Mutations in a minibinder against Concanavalin-Br

Target, Concanavalin-Br from Canavalia brasiliensis: ADTIVAVELDTYPNTDIGDPSYPHIGIDIKSVRSKKTAKWNMQNGKVGTAHIIYNSVGKRLSAVVSYPNGDSATVSYDVDLDNVLPEWVRVGLSASTGLYKETNTILSWSFTSKLKSNSTHETNALHFMFNQFSKDQKDLILQGDATTGTEGNLRLTRVSSNGSPQGSSVGRALFYAPVHIWESSAVVASFEATFTFLIKSPDSHPADGIAFFISNIDSSIPSGSTGRLLGLFPDAN

Starting design, a 75-residue minibinder: MTKEQFDEEYNREILQKHLKEKNYKLTYDEDTKTVTLYKDGKIVDTKEFDDSKPYIITIDDDGNVVFQSFPKILQ

Folding the sequences together gives this model.
């Protein structure tokens, strides 16, 4: 089974799995049942920004999701990721729809990971930045319904030719290169991720959301993980 | 930031250990919704926390307690 650490931007509450009754952002550690959530006033049809940070000194995973008008939501959770994740991971973006639907479009994505060595004071770093996505984006692993290139964007879930989002869709994009996310000899390990997104739905009840996730390098979409499982978890446990 | 939110932040085990080890102190003024950071008895920083100012209290790579901001990212 895959190991998942995720920051979810959850547009459709699922109170039967412990979600609050409103849209929220959350931190998920090996379960879709978020360890911590914050109310999120999702703005249909507006471009939003998510910013995620972590370091091994503070051992605090934090995320802020914001819109240009200044509205924001912040969620943080104390966790030692050395005890959760394998040393080598892949990082990705995931999204799903279910009975209800939305576009789950990514306009940009950047990531930085650093390992600082005690013995040499050297920093080993990995960085990538997508300010647009090409049709043949060779440094992304696309899974499920995810596609790139239309208007220079990454569409995680299916959108028909007339622009309508489709239900029962799941898709993910992972950066091709494995990331050395922690090392026992490192003094400091840190990472930062940023993405911009557009969630739009003609319906009054968009679903189901977008997540940034960190996983084992060979992670794949679990069977049946449309809807509330966000393409990340095989069940609601 | 409410008093309840400050108390939740303040009581984090990792933060408390670090504050004691590095001689930091955090205080909260409920009337002004302001958090003050002291190091070795001297004020290092003071921030007003509200919905329009999304600061978090964290420890940076160098071990400094900081009020981490998230500047608006270009859309």
């Amino acid at each position: 089974a895959d190991t998942i650490v995720a920051v979810e931007l959850d547009t459709y509450p699922n109170t039967d799995i412990g979600d609050p009754s409103y849209p929220h952002i959350g931190i998920d550690i090996k379960s879709v049942r978020s360890k911590k959530t914050a109310k999120w006033n999702m703005q249909n049809g507006k471009v939003g920004t998510a910013h995620i940070i972590y370091n091994s000194v503070g051992k605090r995973l934090s995320a802020v999701v914001s819109y240009p008008n200044g509205d924001s939501a912040t969620v943080s959770y104390d966790v030692d990721l050395d005890n959760v994740l394998p040393e080598w991971v892949r990082v990705g973006l995931s999204a799903s729809t279910g009975l209800y639907k939305e576009t789950n479009t990514i306009l940009s994505w950047s990531f930085t990971s650093k390992l600082k060595s005690n013995s040499t004071h050297e920093t080993n770093a990995l960085h990538f930045m997508f300010n647009q996505f090409s049709k043949d984006q060779k440094d992304l692993i696309l899974q499920g319904d995810a596609t790139t290139g239309t208007e220079g964007n990454l569409r995680l879930t299916r959108v028909s030719s007339n622009g309508s989002p489709q239900g029962s869709s799941v898709g993910r994009a992972l950066f091709y290169a494995p990331v050395h996310i922690w090392e026992s000899s490192a003094v400091v390990a840190s990472f930062e991720a940023t993405f911009t997104f557009l969630i739009k739905s003609p319906d009054s009840h968009p679903a189901d959301g977008i997540a940034f996730f960190i996983s084992n390098i060979d992670s794949s979409i679990p069977s049946g993980s449309t809807g509330r499982l966000l393409g990340l978890f095989p069940d609601a446990n | 930031m409410t008093k309840e939110q400050f108390d939740e932040e303040y009581n984090r085990e990792i933060l408390q250990k670090h504050l004691k080890e590095k001689n930091y102190k955090l205080t909260y003024d409920e009337d002004t919704k302001t958090v003050t950071l002291y190091k070795d008895g001297k004020i290092v920083d003071t921030k007003e926390f509200d919905d329009s100012k999304p600061y978090i209290i964290t420890i940076d790579d160098d071990g400094n307690v900081v009020f981490q901001s998230f500047p608006k990212i270009l859309q």

The site lies mostly on target β-strands. His51, Ile53 and Val64 offer a packing surface, Asn55 leads into a loop at Val57, Gly58 and Lys59, and Arg60 and Asp78 present opposite charges close together. The binder meets this surface with its first two helices, its fourth and fifth strands and adjoining loops. All structures and binding effects described here are computed, and none has been measured.

Trial 1. T58D and I59Q change the binder's fourth strand. Thr58 grazes target Arg60, while Ile59 rests against target Val57 and Gly58 and makes a backbone hydrogen bond to Asn55. The pair is predicted to impair binding and is dropped. No reliable pose emerges. Losing the nonpolar side chain beside Val57 may contribute, but the two effects cannot be separated.

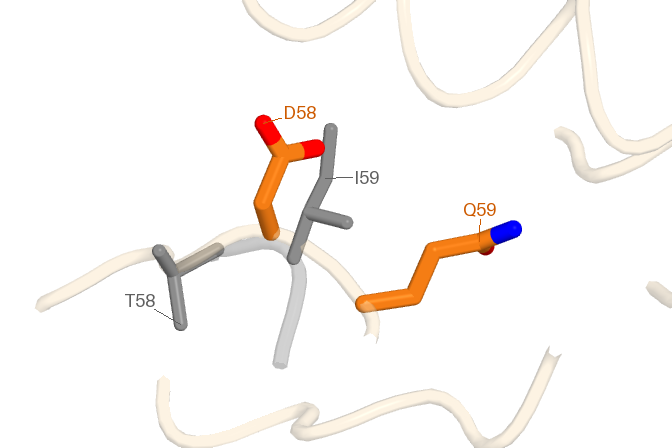
Close-up of T58D and I59Q, with old side chains gray, new ones orange and target residues, wherever drawn, blue. These views use one predicted model apiece and draw its polar contacts as dashes; the discussion ignores those that don't recur across predictions.

Trial 2. E9I replaces a first-helix glutamate that forms a salt bridge with target Arg60, and Q75E replaces the terminal glutamine, which lies against target Pro68. The variant ranks lower, and the starting design stays. Its placement on the target is uncertain. Isoleucine cannot pair with Arg60, a plausible cost, although the added charge at the tail may also matter.

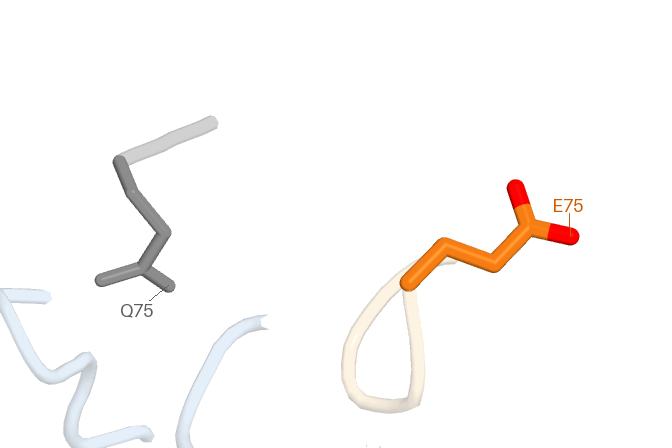
Close-up of Q75E.

Trial 3. I56Q changes a fourth-strand residue in marginal contact with target Ile53, Ser62, Thr74 and Ser76, and K72V changes a loop residue that brushes target Pro68. Together they are predicted to improve binding, and both are carried forward. Gln56 hydrogen-bonds to target Arg60 and Ser76, whereas Val72 has no persistent partner. Binder Phe70 trades target His51 for Thr74, and binder Gln68 leaves target Ile53. An amide probably suits this hydroxyl-rich patch better than a hydrocarbon does, though neither mutation is tested alone.

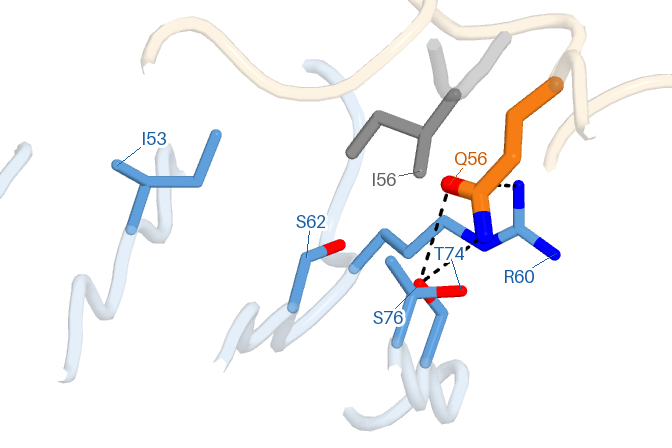
Close-up of I56Q with target Ile53, Arg60, Ser62, Thr74 and Ser76.

Trial 4. R12D reverses a charge in the loop between the binder's first two helices. Arg12 forms a salt bridge with target Asp78 and lies against target Arg60 despite their like charges. The mutation is predicted to be very damaging and is discarded. No dependable pose is found. A likely explanation is that attraction to Asp78 turns into repulsion, with nothing in this design to offset it.

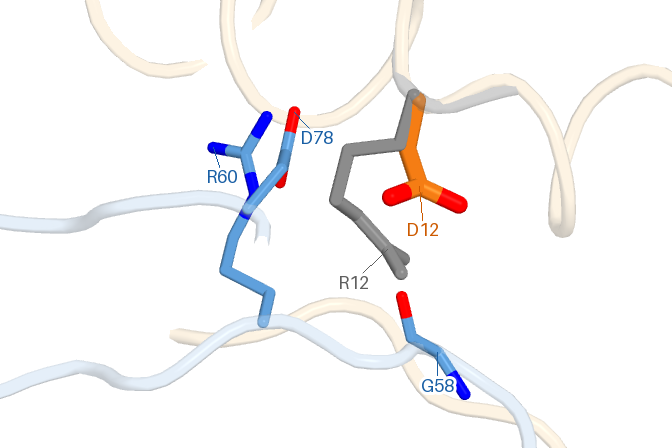
Close-up of R12D with target Gly58, Arg60 and Asp78.

Trial 5. H18I alters a second-helix residue that only just reaches target Val57. D61K alters a loop residue that hydrogen-bonds to target Asn55 and sits against Val188. The variant ranks far lower than the best design so far, and neither mutation is kept. Its contacts cannot be assigned. A long, positive lysine would be a poor substitute for a short hydrogen-bond acceptor beside Asn55, but H18I may share responsibility.

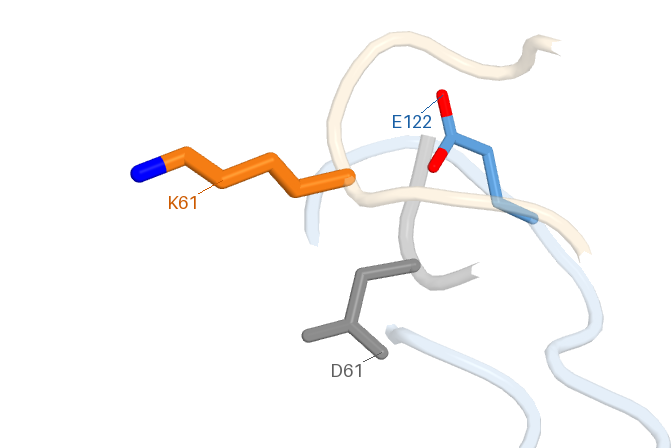
Close-up of D61K with target Glu122.

Trial 6. T58N puts an amide in place of the fourth-strand threonine that lightly touches target Arg60. The variant is predicted to bind much more tightly and becomes the best design so far. Asn58 now hydrogen-bonds to Arg60. The gain belongs to this single mutation, probably because the asparagine carbonyl reaches the arginine more readily than the shorter threonine side chain can.

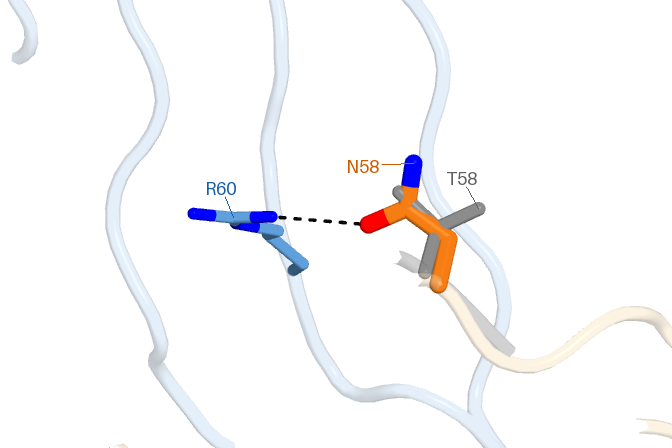
Close-up of T58N with target Arg60.

Trial 7. I57E introduces an acid at the neighbouring strand position, where isoleucine makes only glancing contact with target Arg60. It is predicted to impair binding severely and is rejected. The complex has no well-defined arrangement, so contacts do not explain the result. Adjacent strand side chains point in opposite directions, and Ile57 may support the binder's own fold while positions 56 and 58 face the target.

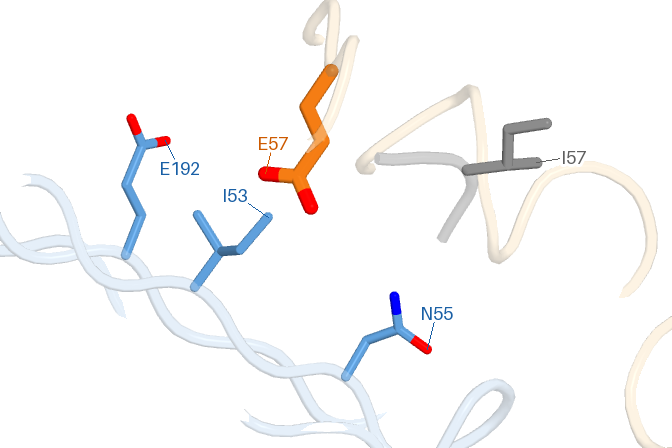
Close-up of I57E with target Ile53, Asn55 and Glu192.

Trial 8. R12E and I14D place two acids near the start of the second helix. Arg12 pairs with target Asp78 and leans on Arg60, while Ile14 lies against target Lys59 and Asp78. The variant ranks far lower and is set aside. No trustworthy pose results. Two new carboxylates near Asp78 could plausibly cost more than they gain from the nearby positive charges.

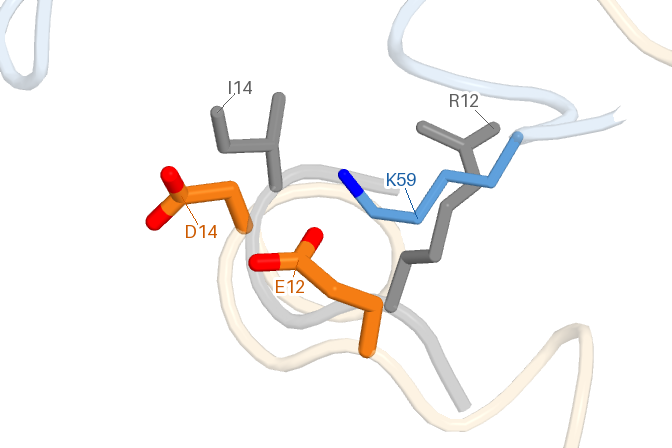
Close-up of R12E and I14D with target Lys59.

Trial 9. L74E adds a charge to the binder's tail, where Leu74 has no lasting contact with the target. The variant is predicted to bind more weakly, so leucine stays. Glu74 also lacks a regular partner, and the only new contact is between binder Arg12 and target Asp78, which now pack together. These contacts do not account for the decline.

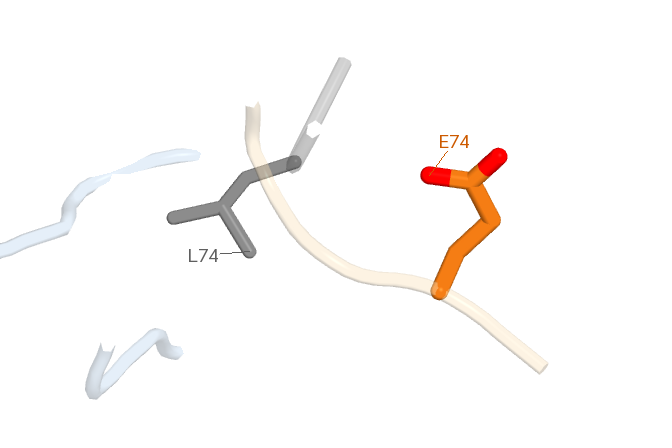
Close-up of L74E.

Trial 10. I73V shortens a tail residue that now rests on target His51. The mutation is predicted to be tolerated, ranking about the same, and is not adopted. Val73 holds no stable contact, but binder Pro71 and Leu74 settle against target Ser72, and binder Asp61 gains a salt bridge with target Lys116. These gains may balance the lost packing.

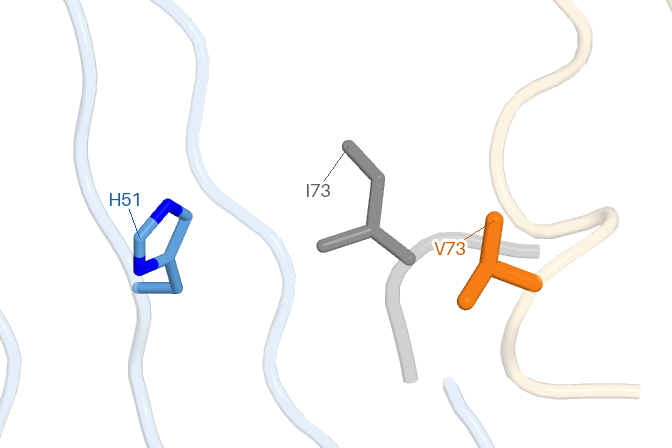
Close-up of I73V with target His51.

Trial 11. I59N replaces the fourth-strand isoleucine that covers target Val57 and Gly58 and bonds through its backbone to Asn55. It is predicted to be highly damaging, and Ile59 is retained. The binder cannot be placed with confidence. The result suggests that this target loop needs a nonpolar partner, consistent with the lower rank of the Gln59 variant in trial 1.

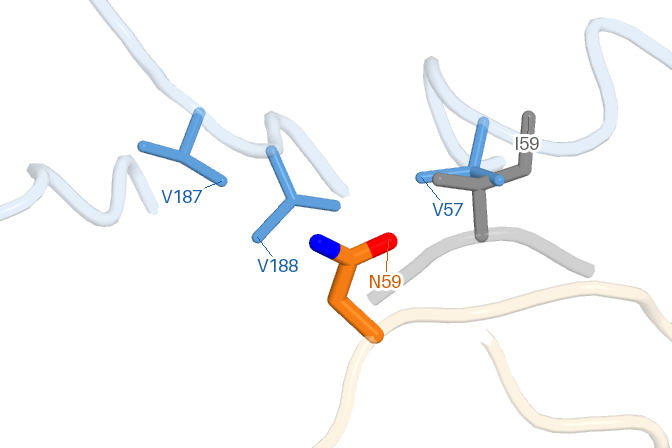
Close-up of I59N with target Val57, Val187 and Val188.

Trial 12. R12D and I14N replace the arginine that contacts target Arg60 and Asp78 and the isoleucine that touches target Lys59 and Asp78. The combination is predicted to be advantageous, and both mutations are carried forward. The pose shifts, and Asp12 forms a salt bridge with Arg60 while lying near the like charge of Asp78. Asn14 hydrogen-bonds to the backbone of target Gly58 and Lys59, and meets Asp78 through packing and a backbone hydrogen bond. Binder Pro54 gains contact with target Val64 and Ser72, binder Gln56 bonds to target Ser62, and binder Phe70 leaves target Thr74. Since R12D alone ranks far lower in trial 4, its effect appears to depend on context. Asn14 may anchor a pose that lets Asp12 reach Arg60, although Asn58, also absent from that trial, could contribute.

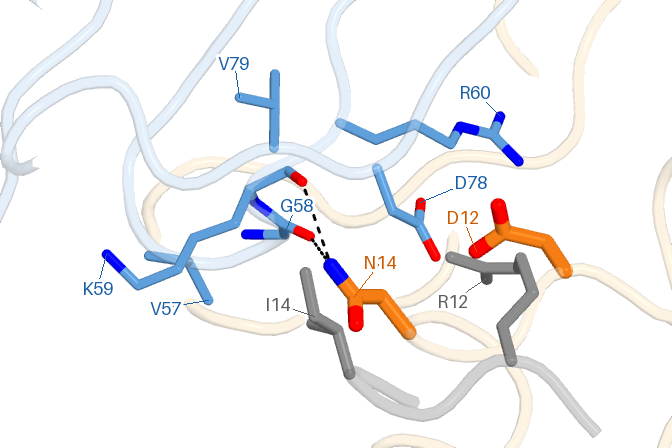
Close-up of R12D and I14N with target Val57, Gly58, Lys59, Arg60, Asp78 and Val79.

Trial 13. N14D puts an acid in place of the amide that engages target Gly58, Lys59 and Asp78. P71D replaces a loop proline that lies against target His51 and bonds to it through the backbone. The variant is predicted to bind far more weakly and is dropped. Its pose is unresolved. Aspartate lacks the amide's hydrogen-bond donor and may repel Asp78, while removing proline may loosen the tail; either could be responsible.

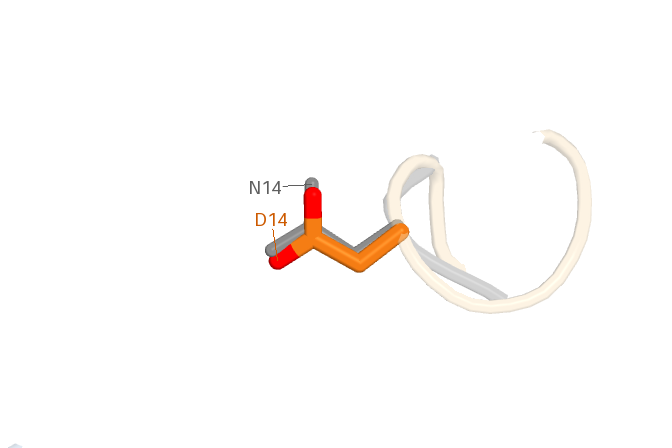
Close-up of N14D.

Trial 14. N14S shortens the same second-helix residue, which bonds to the backbone of target Gly58 and Lys59 and contacts Asp78. The variant ranks far lower, and Asn14 stays. Ser14 hydrogen-bonds to target Arg60 and Asp78 and still packs against Asp78, but the bonds to the loop backbone disappear. Binder Gln5 and Glu9 gain hydrogen bonds to target Ser72 and Thr74, respectively, and binder Asp12 pairs with target Lys36, away from Asp78. Binder Pro54 loses target Ser72, and binder Gln56 loses target Ser62. The new polar contacts apparently cannot replace asparagine's hold on the loop.

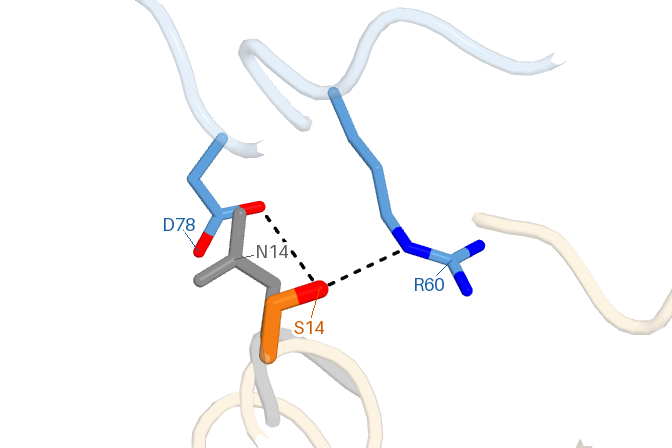
Close-up of N14S with target Arg60 and Asp78.

The best design overall comes from trial 12 and carries R12D, I14N, I56Q, T58N and K72V. It ranks far higher than the starting design, and its interface is predicted with moderate confidence.

Final design: MTKEQFDEEYNDENLQKHLKEKNYKLTYDEDTKTVTLYKDGKIVDTKEFDDSKPYQINIDDDGNVVFQSFPVILQ

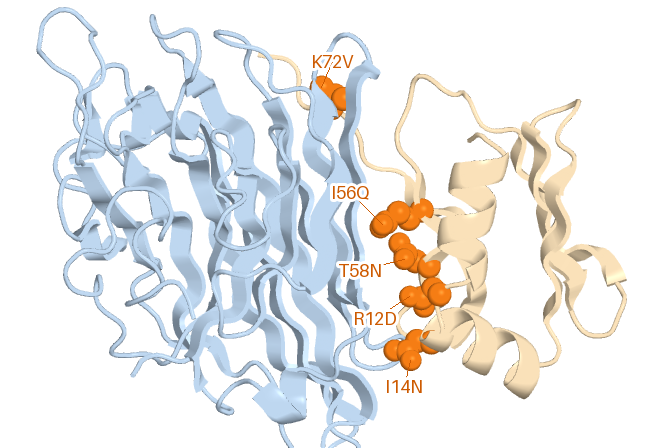
The whole final complex, with the target pale blue, the binder pale orange and side chains that differ from the start as orange spheres.

The predictions favor a binder that surrounds target Arg60 with oxygen-bearing partners: an asparagine at position 58, the backbone of position 57, and acids at 9 and 12. The acid at 12 is favored only in a design that also has Asn14, which bonds to the target loop backbone, and Asn58. A glutamine at 56 appears to suit target Ser62 and Thr74, although its contribution is not isolated.

The favored designs also keep a nonpolar Ile59 against target Val57, Asp61 beside target Asn55 and Ser190, an aromatic Phe70 over target His51, Ile53 and Val64, and Pro71 against His51. On the binder, the predictions argue against polar side chains at 59, glutamate at 57 or 74, serine at 14, and an unsupported charge reversal at 12. Aspartate at 14 or 71, lysine at 61 and isoleucine at 9 also look unfavorable, but that evidence comes only from paired mutations.